Shaping a nanobody against an SCP2 domain

A phenylalanine sits on a helix of our target, with a methionine beside it and another a turn away. The target is an SCP2 domain-containing protein from Wenzhouxiangella marina, and the binder is a 126-residue nanobody. Every structure and binding outcome we will see is a computational estimate, and none has been measured.

Here is the target: MPSHFHPDKIRDINATVRYVITGQGVWNITVSGGRVIVDQSDRPADATITMSAEDFMGLQSGTLNPMTAFMAGRVAIQGDLDTVLRFQSVFGQ

And here is the starting nanobody: QVQLVESGGGLVQAGGSLRLSCAVSGRTSSISLIGWFRQAPGKEREFVAGIFLLNGSTYVADSAKGRFTISRDNAKNSVYLQMDSLKPEDTALYYCAARQSRGFYSGNPETGFSYWGQGTQVTVSS

The two are predicted to dock like this:
């Protein structure tokens, strides 16, 4: 996640997204003030994304299209979908 | 409230083309996703294509991939479904629907679409 970070794209983002990777763990990614903070604390998030470890690896490798995964119901999203889309544009390929 | 008005349906021969329009009005600032659905007689309604308003990313269902294209015109607050290489199997009532940015998004794509148009008929003759 952080290794594909695009600093110029994140300056307008101020939000926390929680990633729940089934069977692996829970991570919060906070983007604020052009900085990225990763933690596992129990705190509020603007959106929570739940997916399998297999689907997570597919998204990271580029073998699974993010829009296809969402539209097929392979990822569950609670909260603000637009925030999730902004995070995808910053952290994805 | 959000209002959706479809237009552009009609009768067309197989292999032909149609362009559907969805005019979107009302309180649209909370809308994140506009989708096209269709329902043929005796069948369940199915998702055809969608566009995310924030970044313009699109999705087209496998049955229509390579033949249908979804796009938008922000100045006109309209979303279009360009349908090419039409087949008799594409005959259906086509609906435009809108989904708010906040909510729970899981399972069937239809879940979470709170605003629906009245539909426009597309009939493809052999």
């Amino acid at each position: 996640m952080p290794s594909h970070f695009h600093p110029d794209k994140i300056r307008d983002i101020n939000a926390t997204v929680r990633y729940v990777i089934t069977g692996q763990g829970v991570w919060n990614i906070t983007v604020s003030g052009g900085r990225v903070i990763v933690d596992q604390s129990d705190r509020p998030a603007d959106a929570t994304i739940t997916m399998s470890a297999e689907d997570f690896m597919g998204l990271q490798s580029g073998t699974l299209n993010p829009m296809t995964a969402f539209m097929a119901g392979r990822v569950a999203i609670q909260g603000d979908l637009d925030t999730v889309l902004r995070f995808q544009s910053v952290f994805g390929q | 409230q959000v209002q959706l008005v479809e237009s552009g349906g009609g009768l067309v021969q197989a292999g032909g083309s149609l362009r559907l329009s969805c005019a979107v009005s009302g309180r649209t600032s909370s809308i994140s996703l506009i989708g096209w659905f269709r329902q043929a007689p005796g069948k369940e309604r199915e998702f055809v294509a969608g566009i995310f308003l924030l970044n313009g990313s699109t999705y087209v269902a496998d049955s229509a991939k390579g033949r249908f294209t979804i796009s938008r015109d922000n100045a006109k607050n309209s979303v279009y479904l360009q349908m090419d290489s039409l087949k008799p199997e594409d005959t259906a009532l086509y609906y435009c629907a809108a989904r708010q940015s906040r909510g729970f998004y899981s399972g069937n794509p239809e879940t979470g679409f709170s605003y629906w148009g009245q539909g426009t008929q597309v009939t493809v003759s052999s």

We number sequentially along each chain, without an antibody numbering scheme. That phenylalanine is the target's F70, and the methionines are M71 and M67. Nearby are a strand, A76 to Q78, a loop through G79 and D80, and a helix carrying L81, D82, L85 and R86. The binder meets this surface mainly with CDR2 and CDR3. Each step edits the best design so far, which we call the baseline.

Step 1. We begin with F52I, in the binder's CDR2, where the phenylalanine rests against the target's M67, F70, L81 and L85. Predicted binding after this edit is worse than the baseline's. No reliable pose emerges, so we have no new contacts to inspect. Isoleucine is hydrophobic too, but it is shorter and branches near the backbone, and probably cannot span both helices as the ring does.

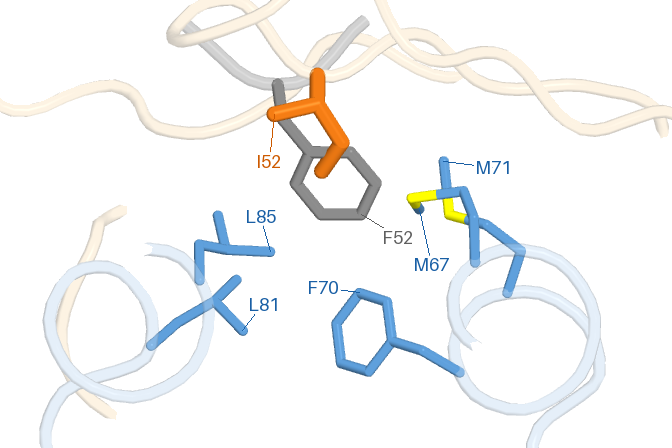
F52I beside the target's M67, F70, L81 and L85, with the old side chain in gray, the new one in orange and target residues in blue. Throughout, dashed lines are the polar contacts of just the one model drawn; the text follows the consensus of the predictions, so the two can differ.

Step 2. Next is S101L, in CDR3. The binder's serine makes a backbone-to-backbone hydrogen bond with the target's L81. The edit is predicted to weaken binding severely, and the complex has no dependable pose. Leucine has the same backbone atoms to offer, so the likely trouble is its bulk, at a spot where the two chains must come close.

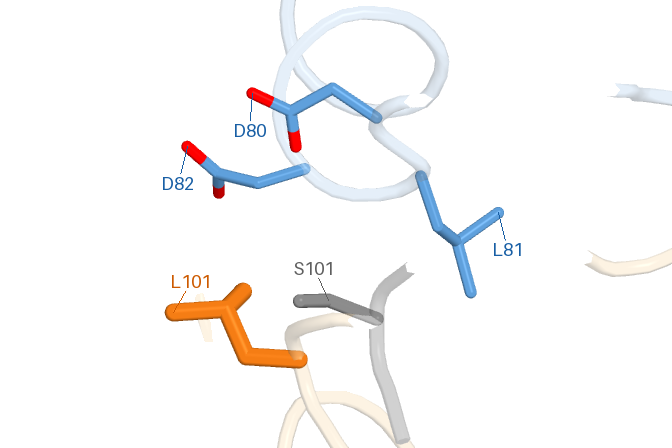
S101L with the target's D80, L81 and D82.

Step 3. G103R changes a CDR3 glycine whose backbone hydrogen-bonds to that of the target's G79. The expected affinity trails the baseline's. The binder's placement becomes uncertain here too. Glycine allows close approach and unusual backbone angles, and an arginine may cost the loop either one.

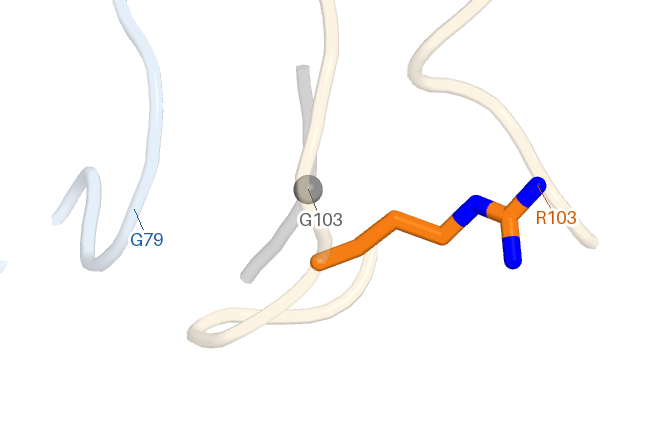
G103R with the target's G79.

Step 4. Back in CDR2, we try L54R. The leucine lies against the target's D82, L85 and R86. The result is predicted to be a looser binder than the baseline, with no trustworthy pose. You might imagine arginine pairing with D82, but it also brings a positive charge toward R86 and gives up a compact hydrophobic shape. Either could explain the loss.

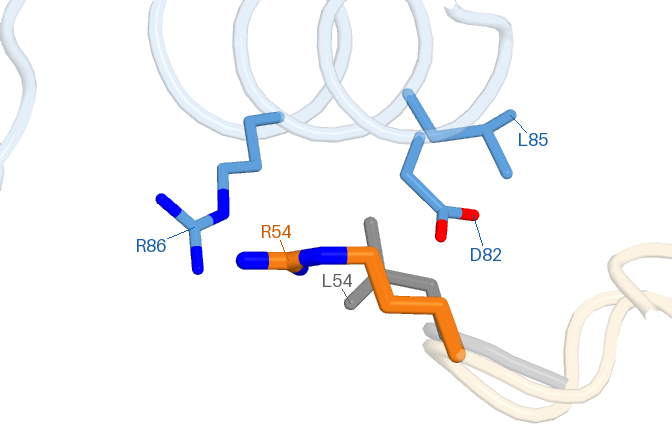
L54R with the target's D82, L85 and R86.

Step 5. Q100R alters a CDR3 glutamine that has no lasting contact with the target. The computed verdict is that it makes little difference. The arginine finds no steady partner either, which suggests that this side chain stays clear of the interface. We keep the starting design as our baseline.

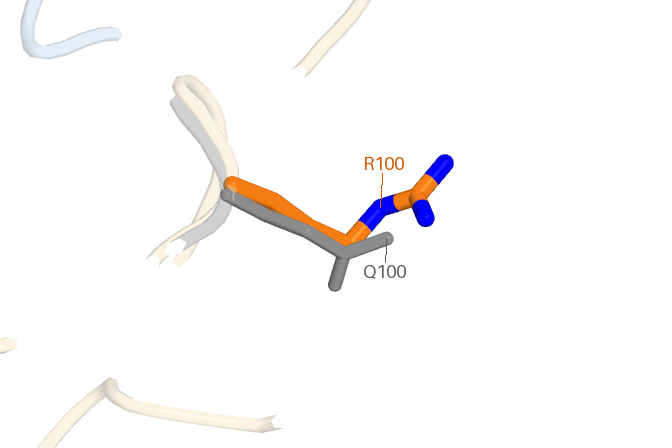
Q100R, with no target residue close enough to be drawn.

Step 6. One position earlier in CDR3, R99M replaces an arginine that only grazes the target's F70. Modelled binding is better than the baseline's. The methionine settles against F70, and other binder residues adjust: S32 gains a hydrogen bond to the target's D82, while L33 trades M71 for M67 and F70. A flexible, uncharged side chain plausibly suits this hydrophobic patch better than a charge that needs water around it. We carry R99M forward.

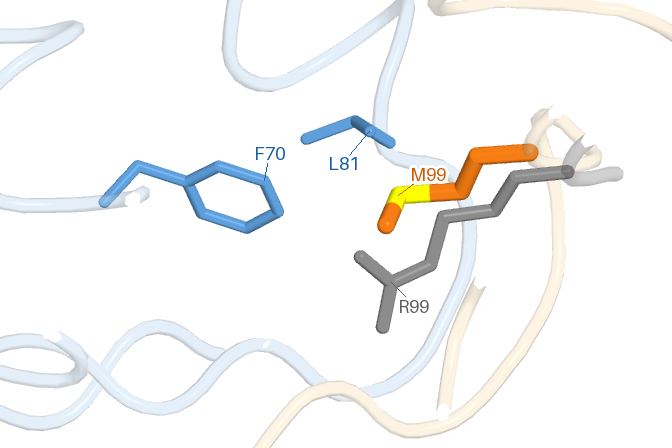
R99M with the target's F70 and L81.

Step 7. Now S106N, at a CDR3 serine that just brushes A76 on the target's strand. This edit is expected to weaken binding. Asparagine does no more than brush A76 itself, while the binder's L33 slips from M67 and F70 back to M71. Perhaps the larger side chain nudges the binder's seating, though the local contacts do not really explain the loss.

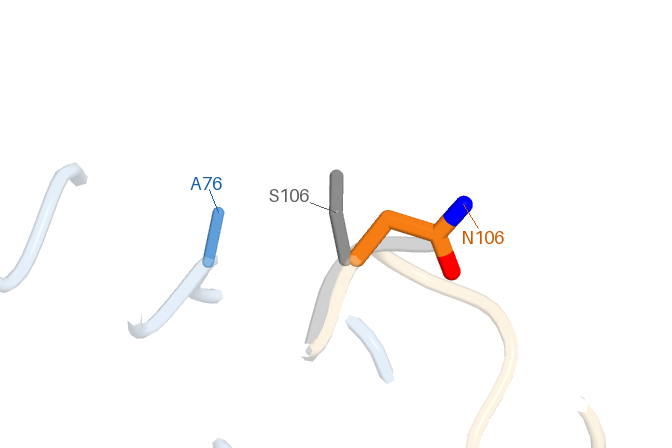
S106N with the target's A76.

Step 8. With L54Y we return to the CDR2 leucine, which in this baseline touches the target's D82 and R86. Predicted affinity falls short of the baseline's. Tyrosine keeps R86 but loses D82, and the binder's L33 lets go of M67 and F70. Arginine and tyrosine have now both fared worse here, so the position seems to prefer leucine's modest size and nonpolar surface.

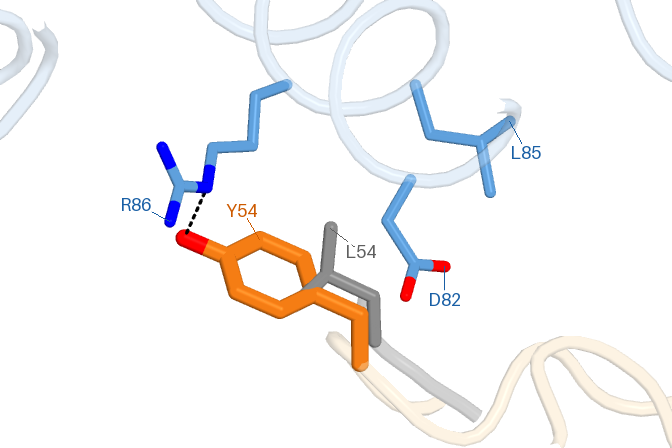
L54Y with the target's D82, L85 and R86.

Step 9. Consider Y105V, in CDR3. The tyrosine leans on the target's F70 and I77, and shares a backbone hydrogen bond with I77. The variant is modelled as binding more loosely than the baseline. Valine preserves the hydrogen bond and the F70 contact, but no longer packs against I77. The ring's reach between helix and strand is probably what we miss.

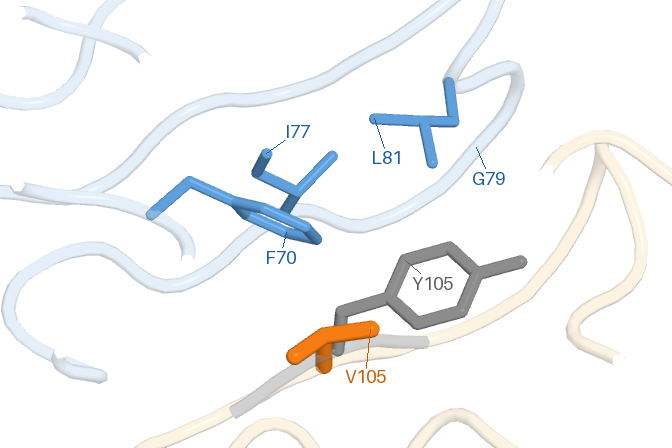
Y105V with the target's F70, I77, G79 and L81.

Step 10. S101W puts tryptophan in place of the CDR3 serine that pairs, backbone to backbone, with the target's L81. The computed verdict is strongly detrimental, and no convincing pose is found. Leucine did much the same. The simplest reading is that large hydrophobic side chains do not fit beside the target's D80, L81 and D82, although losing the serine hydroxyl could also matter.

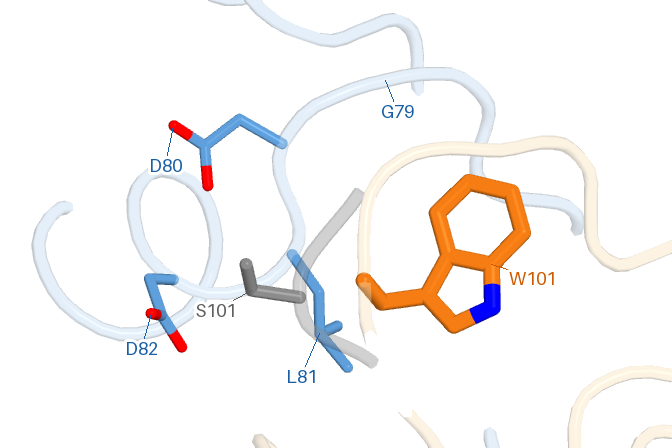
S101W with the target's G79, D80, L81 and D82.

Step 11. We try F52L in CDR2, where the ring currently contacts the target's M67, F70 and L85. Binding is predicted to be poorer than the baseline's. Leucine holds M67 and L85 but misses F70. Elsewhere on the binder, L33 loses F70 and L54 loses D82, while Y105 picks up L81. Taken with isoleucine, this suggests that the space calls for the breadth of an aromatic ring.

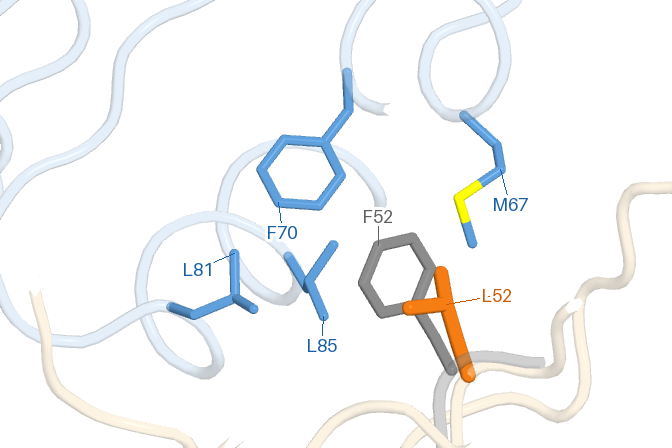
F52L with the target's M67, F70, L81 and L85.

Step 12. G112M adds a side chain late in CDR3, where the glycine makes no consistent contact with the target. The edit is predicted to strengthen binding. The new methionine reaches the target's F70. The binder's M99 and Y105 now both press on L81, and S106 on A76, though L33 gives up M67 and F70. The methionine probably fills vacant space and buries more of the target's ring. G112M joins R99M in the baseline.

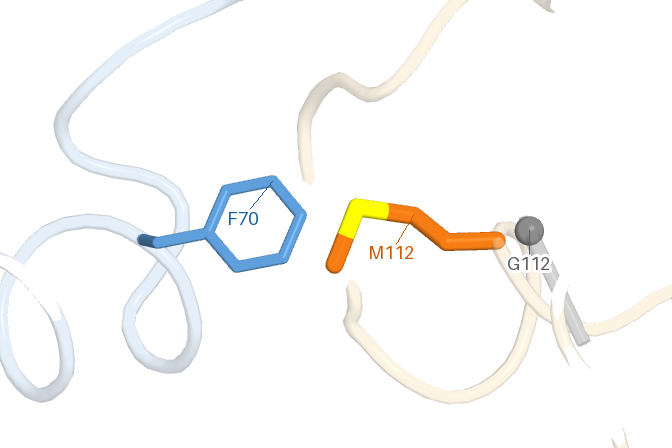
G112M with the target's F70.

Step 13. S106G removes the CDR3 side chain that now rests on the target's A76. Expected affinity roughly equals the baseline's. Glycine has no stable contact, but the binder's F104 takes up A76. So the serine appears dispensable, and the earlier loss with asparagine more likely came from what was added. The baseline keeps its serine.

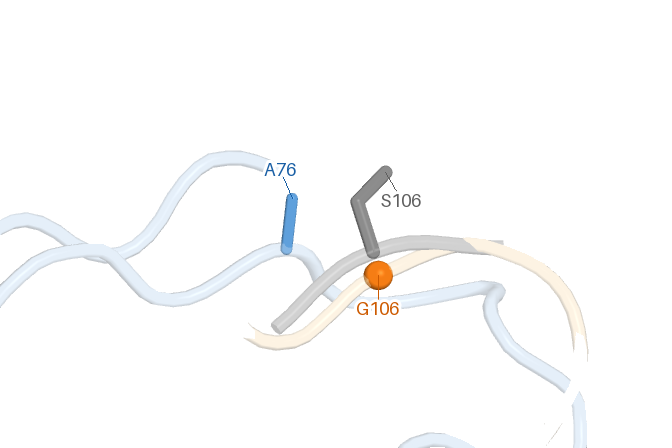
S106G with the target's A76.

Step 14. G103S is a small change in CDR3. In this baseline the glycine's backbone hydrogen-bonds to the target's Q78 as well as to the backbone of G79. The resulting binder is predicted to be far looser. The G79 bond survives, but the Q78 bond goes. The binder's M99 also loses L81 and Y59 loses M67, while L33 gains M71. Since both serine and arginine do harm, the loop probably needs glycine's flexibility or its lack of a side chain.

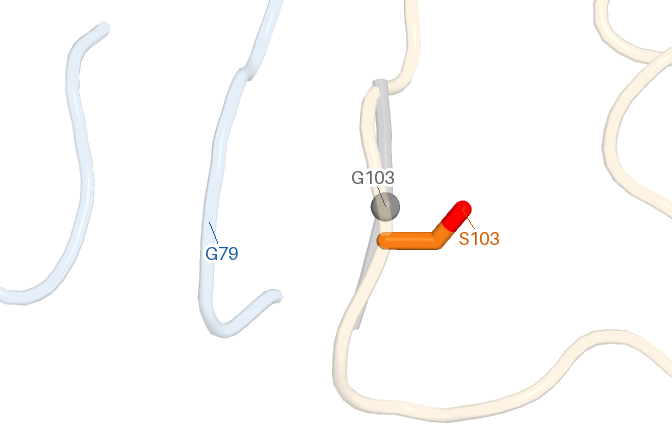
G103S with the target's G79.

Step 15. Next door, F104Y adds a hydroxyl to a CDR3 ring that lies against the target's Q78. The predicted effect is inconsequential. Tyrosine lies against Q78 just as phenylalanine does, and the hydroxyl apparently finds no steady partner. The baseline stays as it is.

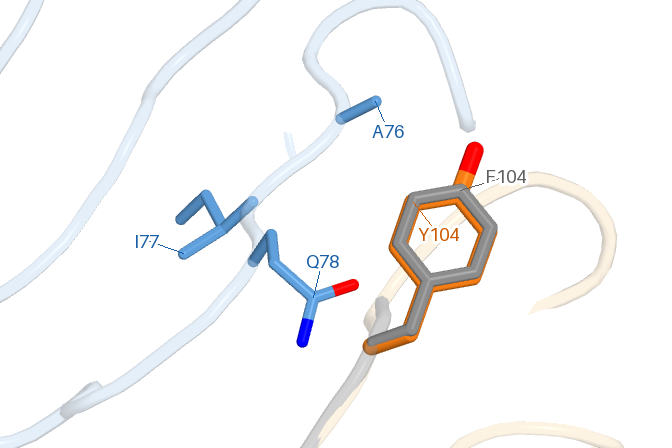
F104Y with the target's A76, I77 and Q78.

Step 16. Now two CDR3 edits together, F104Y/P109F. The binder's F104 touches the target's Q78, and P109 touches M71. Computed binding improves on the baseline's. Y104 stays on Q78, while F109 covers both M71 and F70. Some contacts drop away: the binder's F52 with F70, Y59 with T68, and S106 with A76. Because F104Y alone changed little, the gain probably comes from P109F, whose ring offers that helix more hydrophobic surface. We carry both edits forward.

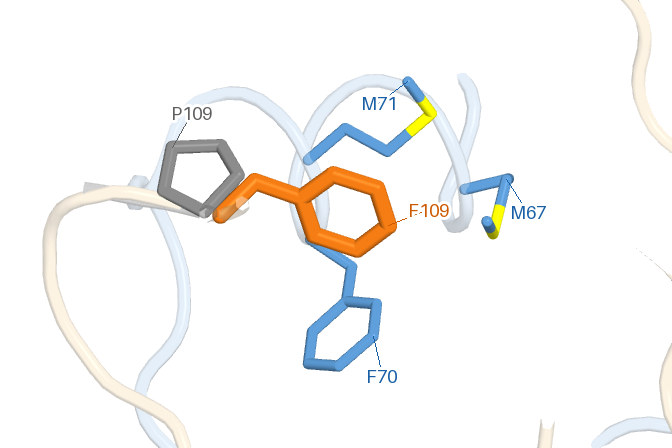
P109F with the target's M67, F70 and M71.

Step 17. Y59W/F109Y changes one ring in CDR2 and one in CDR3. The binder's Y59 sits against the target's M67 and M71, and F109 against F70 and M71. Together, the edits are expected to weaken binding. W59 keeps M67 and forms a hydrogen bond to the target's T68, but loses M71. Y109 keeps M71 and loses F70, while the binder's F113 gains M71. Poorer packing on the helix may outweigh the new bond, but we cannot assign the loss to either edit alone.

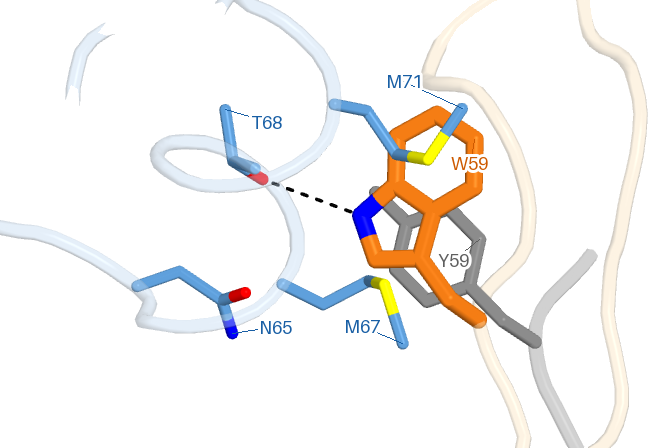
Y59W with the target's N65, M67, T68 and M71.

Our best design, then, is the one from step 16, carrying R99M/F104Y/P109F/G112M. It is predicted to bind far better than the start, and its interface is modelled with confidence.

Here is its sequence: QVQLVESGGGLVQAGGSLRLSCAVSGRTSSISLIGWFRQAPGKEREFVAGIFLLNGSTYVADSAKGRFTISRDNAKNSVYLQMDSLKPEDTALYYCAAMQSRGYYSGNFETMFSYWGQGTQVTVSS

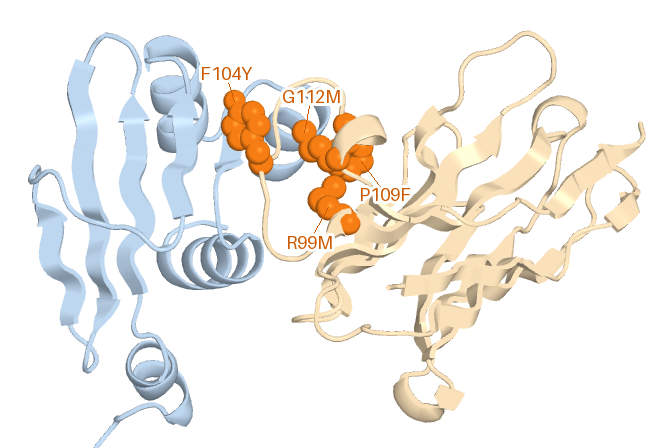
The whole final complex, with the target in pale blue, the binder in pale orange and side chains that differ from the start as orange spheres.

So what does this target want? Above all, the predictions favor hydrophobic cover around its F70. The binder supplies that with methionines at 99 and 112, phenylalanine at 109 and tyrosine at 105, with M99 and Y105 also reaching the target's L81. They favor phenylalanine at binder position 52, against M67 and L85, and leucine at 54, against D82 and R86. The binder's F47 and Y59 complete the cover of M71, and its S32 hydrogen-bonds to D82.

Along the target's strand and loop, the predictions favor preserving the backbone hydrogen bonds from the binder's S101, G103 and Y105 to L81, G79 and I77. That means keeping a small residue at 101 and glycine at 103. There is more freedom at 100, which takes glutamine or arginine, at 104, which takes phenylalanine or tyrosine, and at 106, which takes serine or glycine, though asparagine fares worse. What the predictions tell us to avoid is bulk where the backbones meet, smaller aliphatic substitutes for the rings at 52 and 105, and arginine at 54 or 99.